# Tuning a nanobody against a ChrR-like cupin

The starting design is a 125-residue nanobody that rests all three binding loops on a ChrR-like cupin domain-containing protein from Streptosporangiales. Every structure and binding outcome here is computed rather than measured.

Target: MITHMPRDLEWHPYTIPGSAPQVELARLRANRETGSFLALVRFPAGWARPGSGHYRCGEEFTVLEGELQVSGVTYRAGDAAWIPAGRERHDSRSDAGAMALAWFSGPAEWVPAPG

Starting nanobody: DVQLVESGGGLVQPGGSLRLSCAASGFTFSNFGMGWFRQAPGKEREFIGAISPSGGTTYYAVSEKGRFTISRDNSKNTLYLQMNSLRPEDTAVYYCAAGLFPESNLPNPFWIDYWGQGTLVTVSS

Numbering is sequential along each chain, not by an antibody scheme. CDR1 lies against the target loop from Arg32 to Gly35, and CDR2 meets target Glu109. CDR3 covers the target strand around His12 and Tyr14 and reaches target Arg27 and Arg32. Each design is built on the best so far, called the incumbent, and compared with it.

## F110Y

Is a colleague right that F110Y binds more poorly than the incumbent? No, predicted binding is comparable. Binder Phe110 lies against target Glu10 and His12, while tyrosine keeps only the His12 contact. The added hydroxyl brings no evident benefit, and the starting design stays.

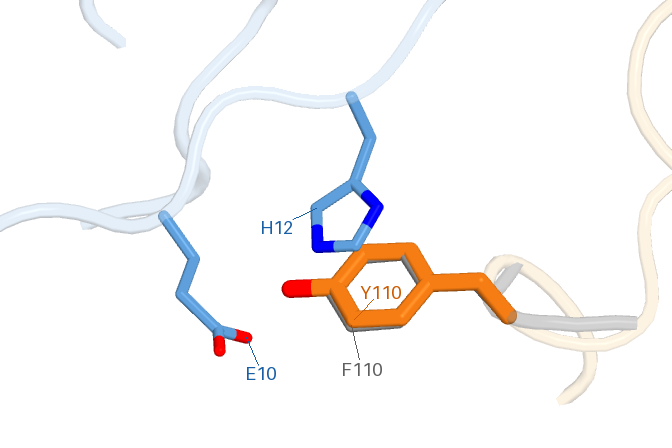
F110Y, with the old side chain gray, the new one orange, and target Glu10 and His12 blue. In every panel, a dashed line is a polar contact in that particular model; a bond that most other predictions lack is treated as absent in the text.

## D113W

Does D113W still hold onto the target as well as before? No, it is predicted to hold on far less well. Binder Asp113 forms salt bridges with target Arg27 and Arg32, which a bulky, neutral indole cannot replace. The variant cannot be placed reliably, so lost charge pairing and crowding are only possible causes.

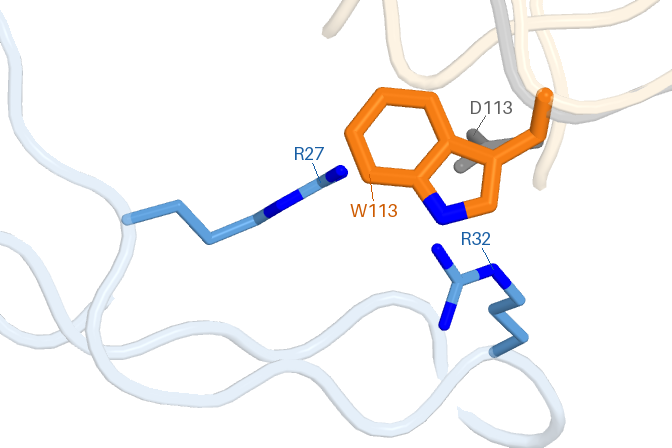
D113W laid onto the incumbent's pose, beside target Arg27 and Arg32.

## W111M

If we make W111M, do we lose affinity? Yes, predicted affinity falls. Binder Trp111 rests on target His12, Tyr14 and Leu25 and hydrogen-bonds to the backbone of target Pro13. Methionine retains only His12 and Tyr14, suggesting that the indole's breadth and its NH are useful here.

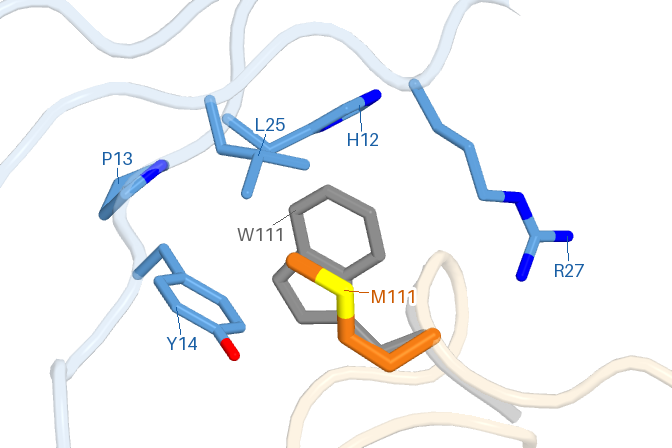
W111M among target His12, Pro13, Tyr14, Leu25 and Arg27.

## S54E and F101M

Is it true that S54E with F101M weakens binding? Yes, predicted binding is far weaker. Binder Glu54 puts a negative charge beside target Glu109, and the hydrogen bonds from binder Ser52 and Ser54 disappear. Binder Met101 keeps phenylalanine's contacts with target Tyr14 and Arg27 but misses Phe37. Either change could be responsible.

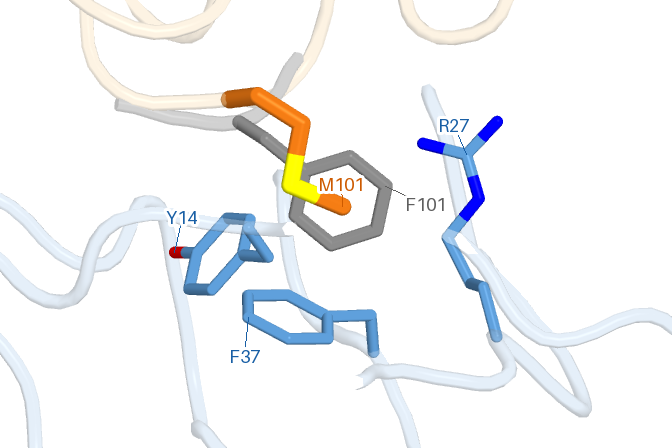
F101M beside target Tyr14, Arg27 and Phe37.

## N31F and F32W

Does the nanobody hold on as well with N31F and F32W? No, its modelled grip is weaker. Binder Phe31 touches target Glu33, Thr34 and Pro107 but lacks asparagine's hydrogen bond to the Glu33 backbone. Binder Trp32 stays against target Arg32 and adds a bond to its backbone. The loss may outweigh the gain, though neither change is isolated.

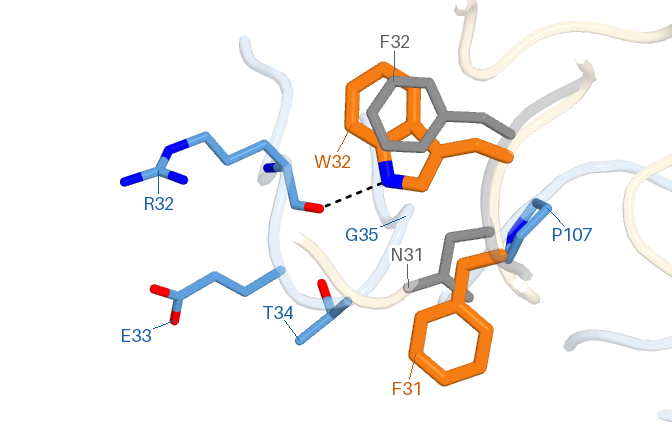
N31F and F32W beside target Arg32 to Gly35 and Pro107.

## L100Y and W111F

Do L100Y and W111F together cost affinity? Yes, computed affinity falls sharply. In the incumbent, binder Leu100 nestles against target Arg32 and Gly35. Tyrosine needs more room there, while binder Phe111 lacks the NH that bonds to target Pro13. No dependable binding arrangement emerges to show which matters.

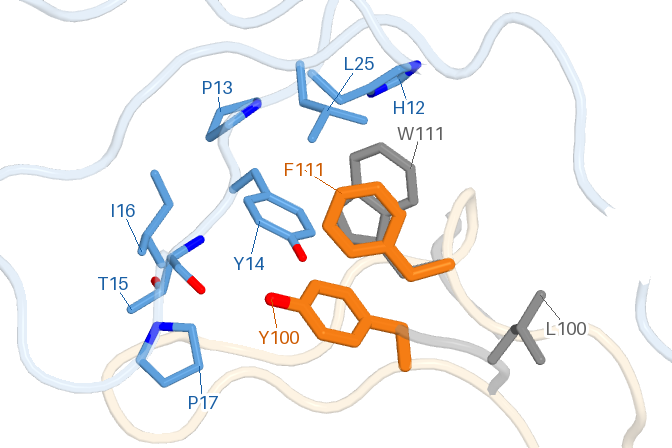
W111F and L100Y laid onto the incumbent's pose, with target His12 to Pro17 and Leu25.

## W111Q

A colleague expects W111Q to bind more poorly; is that so? Yes, the prediction agrees. Binder Gln111 only grazes target His12 and Pro13, giving up tryptophan's packing on Tyr14 and Leu25. A hydrogen-bond donor without the broad ring appears insufficient.

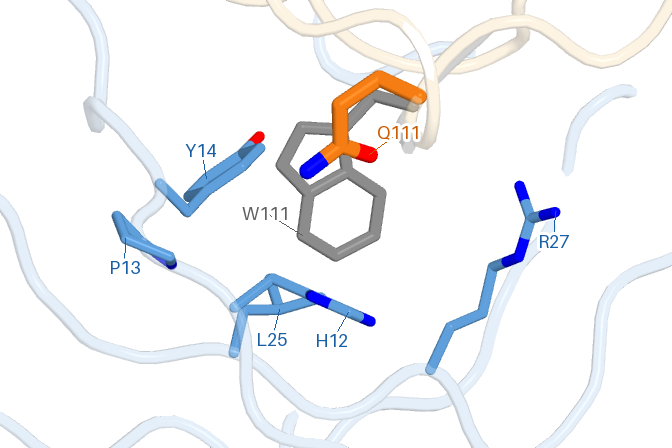
W111Q among target His12, Pro13, Tyr14, Leu25 and Arg27.

## T28P

Does T28P hold on as well as the incumbent? Yes, and it is predicted to hold even better. Binder Thr28 hardly reaches target Glu33, whereas proline sits against both Arg32 and Glu33. Its ring may also steady CDR1 by restricting the backbone. T28P is carried forward.

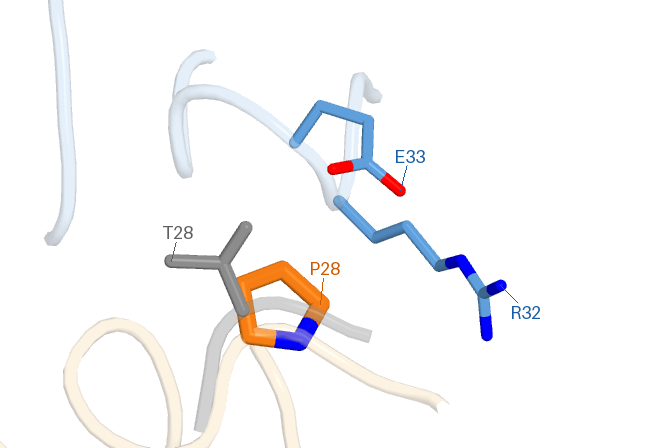
T28P beside target Arg32 and Glu33.

## S54R

If we make S54R, does affinity drop? Yes, predicted affinity drops steeply. Binder Arg54 keeps the backbone hydrogen bond to target Glu109 but loses serine's side-chain bond and brings positive charge near target Arg56. Some CDR3 contacts also go. With both charges nearby on the target, a small neutral residue probably fits best.

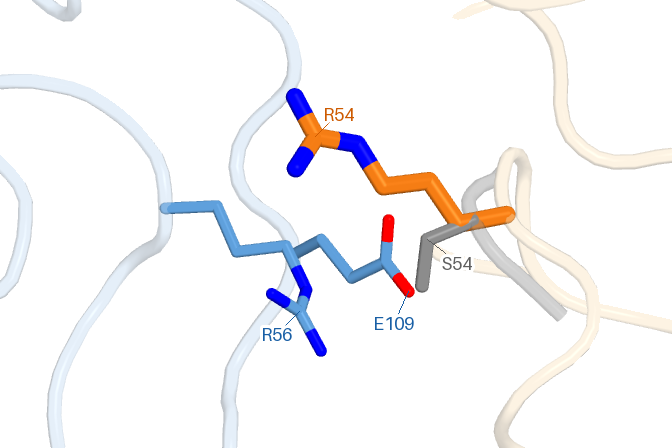
S54R beside target Arg56 and Glu109.

## Y114G

Is it true that Y114G binds more poorly? No, computed binding is comparable. Binder Tyr114 hydrogen-bonds to target Arg32 in the incumbent, while glycine makes no lasting contact. That bond seems dispensable, but removing it gains nothing, so tyrosine stays.

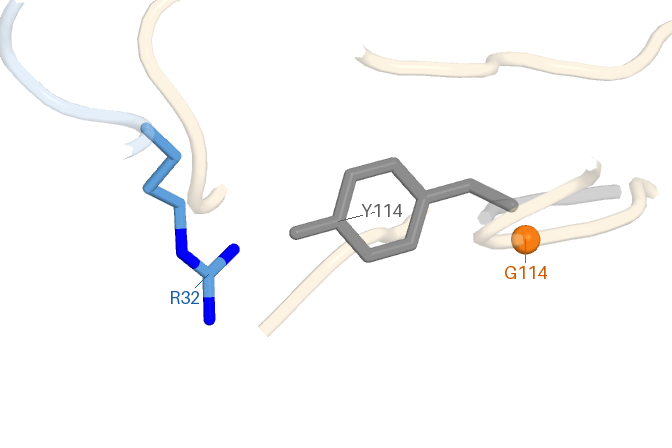
Y114G near target Arg32.

## F27W and N31H

With F27W and N31H, is the target held as firmly? No, the predicted hold is weaker. Binder Phe27 brushes target Arg32, and tryptophan loses even that. Binder Asn31 now bonds to the backbones of target Arg32 and Glu33; histidine keeps only the latter bond while adding contact with Thr34. The missing bond may matter, but F27W could also contribute.

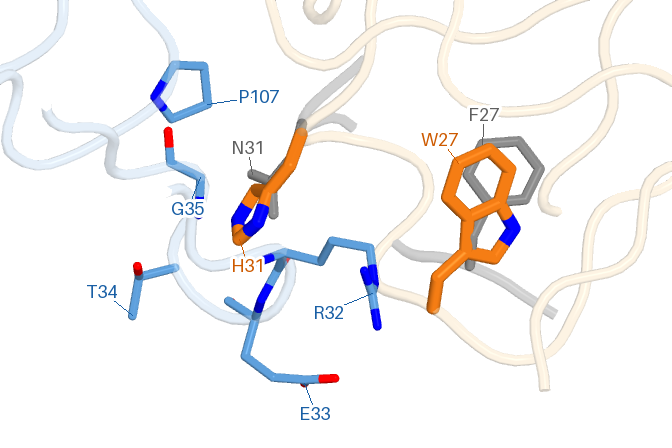
N31H and F27W with target Arg32 to Gly35 and Pro107.

## N108D and F110Y

Do we lose affinity with N108D and F110Y? No, we gain predicted affinity. Binder Asn108 only skims target Pro13, whereas aspartate hydrogen-bonds to target His12. Binder Tyr110 touches target Glu10 and His12, where the incumbent's phenylalanine meets only His12. F110Y alone is neutral on the starting design, which hints at Asp108 or the combination as the cause. Both changes are carried forward.

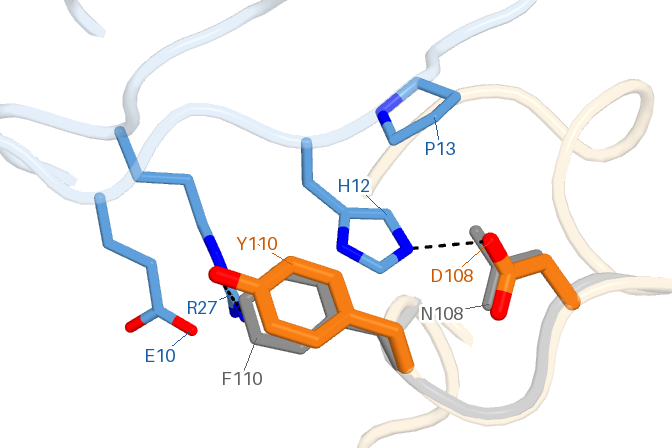
F110Y and N108D with target Glu10, His12, Pro13 and Arg27.

## T57L

Is a colleague right to expect poorer binding from T57L? No, modelled binding is about the same. Binder Thr57 makes glancing contact with target Trp110, and leucine leans on target Pro112 instead. This hydrophobic contact apparently adds little, and the incumbent stands.

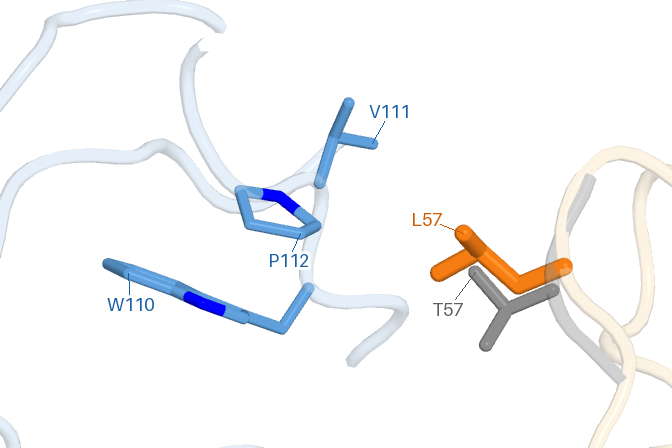
T57L near target Trp110, Val111 and Pro112.

## N105L

Does N105L hold on as well as before? No, its predicted hold is far weaker. Binder Asn105 lies against target Tyr14 and Thr15 and bonds to the Thr15 backbone. Leucine, similar in size but nonpolar, keeps only Tyr14. Binder Phe101 and Pro102 also lose target Tyr14 and Pro17, respectively, suggesting that the amide helps seat CDR3.

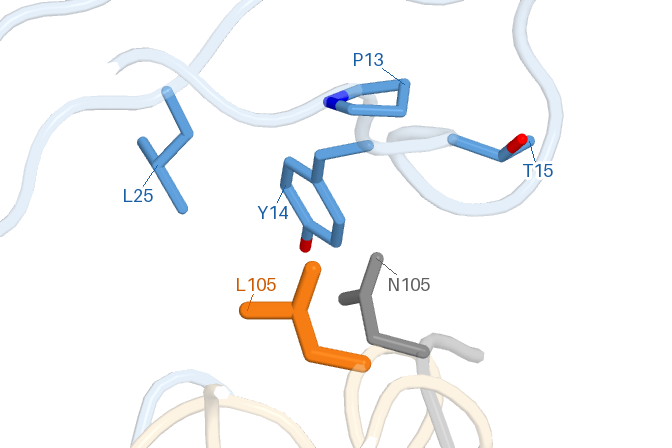
N105L among target Pro13, Tyr14, Thr15 and Leu25.

## D113L

If we make D113L, do we lose affinity? Yes, the predicted loss is large. Binder Asp113 now scarcely touches target Arg27, so its direct contacts explain little. Leucine settles against target Arg32, while binder Gly26, Pro28 and Asn31 lose contacts with that arginine. Aspartate's charge may help keep it positioned for CDR1.

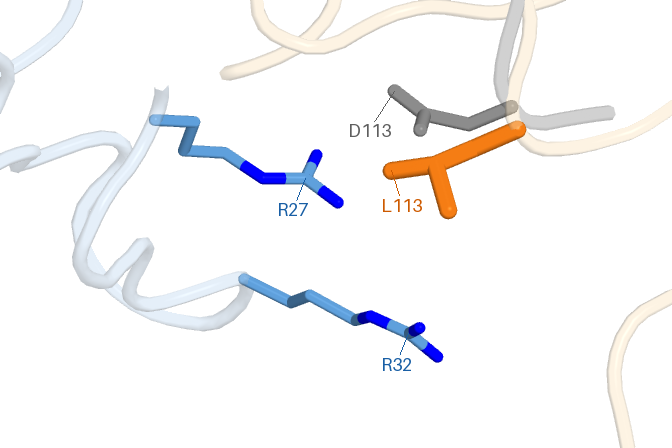
D113L beside target Arg27 and Arg32.

## G33A

Is it true that G33A binds more poorly than the incumbent? No, it is predicted to bind more strongly. Neither glycine nor alanine at binder position 33 makes sustained contact with the target, so contacts do not explain the gain. The methyl group may limit loop flexibility. G33A is carried forward.

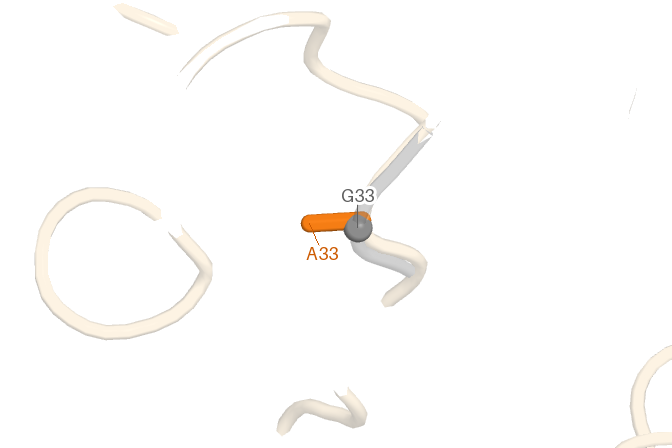
G33A, with no target residue close enough to be drawn.

## What the target wants from a binder

The best design combines T28P, G33A, N108D and F110Y. It is predicted to bind far better than the start, with a confidently modelled interface.

Final nanobody: DVQLVESGGGLVQPGGSLRLSCAASGFPFSNFAMGWFRQAPGKEREFIGAISPSGGTTYYAVSEKGRFTISRDNSKNTLYLQMNSLRPEDTAVYYCAAGLFPESNLPDPYWIDYWGQGTLVTVSS

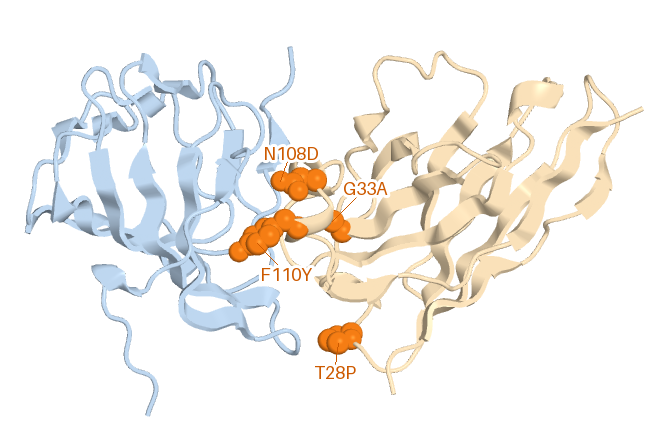
The final complex, with the target pale blue, the binder pale orange and side chains that differ from the start as orange spheres.

In CDR3, the predictions favor tryptophan at binder position 111, covering target His12, Tyr14 and Leu25, a backbone-bonding asparagine at 105, and aspartate at 113 near the target's arginines. Binder Asp108 and Tyr110 are favored together around target His12. Hydrophobic Leu100 and Phe101 also supply binder contacts, though their importance rests on paired changes.

In CDR1, they favor Pro28 against the target's Arg32 loop, alanine at binder position 33, and probably Asn31 for its bonds to the target backbone. In CDR2, the small hydroxyl side chains of Ser52 and Ser54 suit target Glu109.

On the binder, the predictions argue against long charged residues at 54, hydrophobic replacements at 105 or 113, and smaller substitutes for Trp111. Positions 57 and 114 appear more forgiving.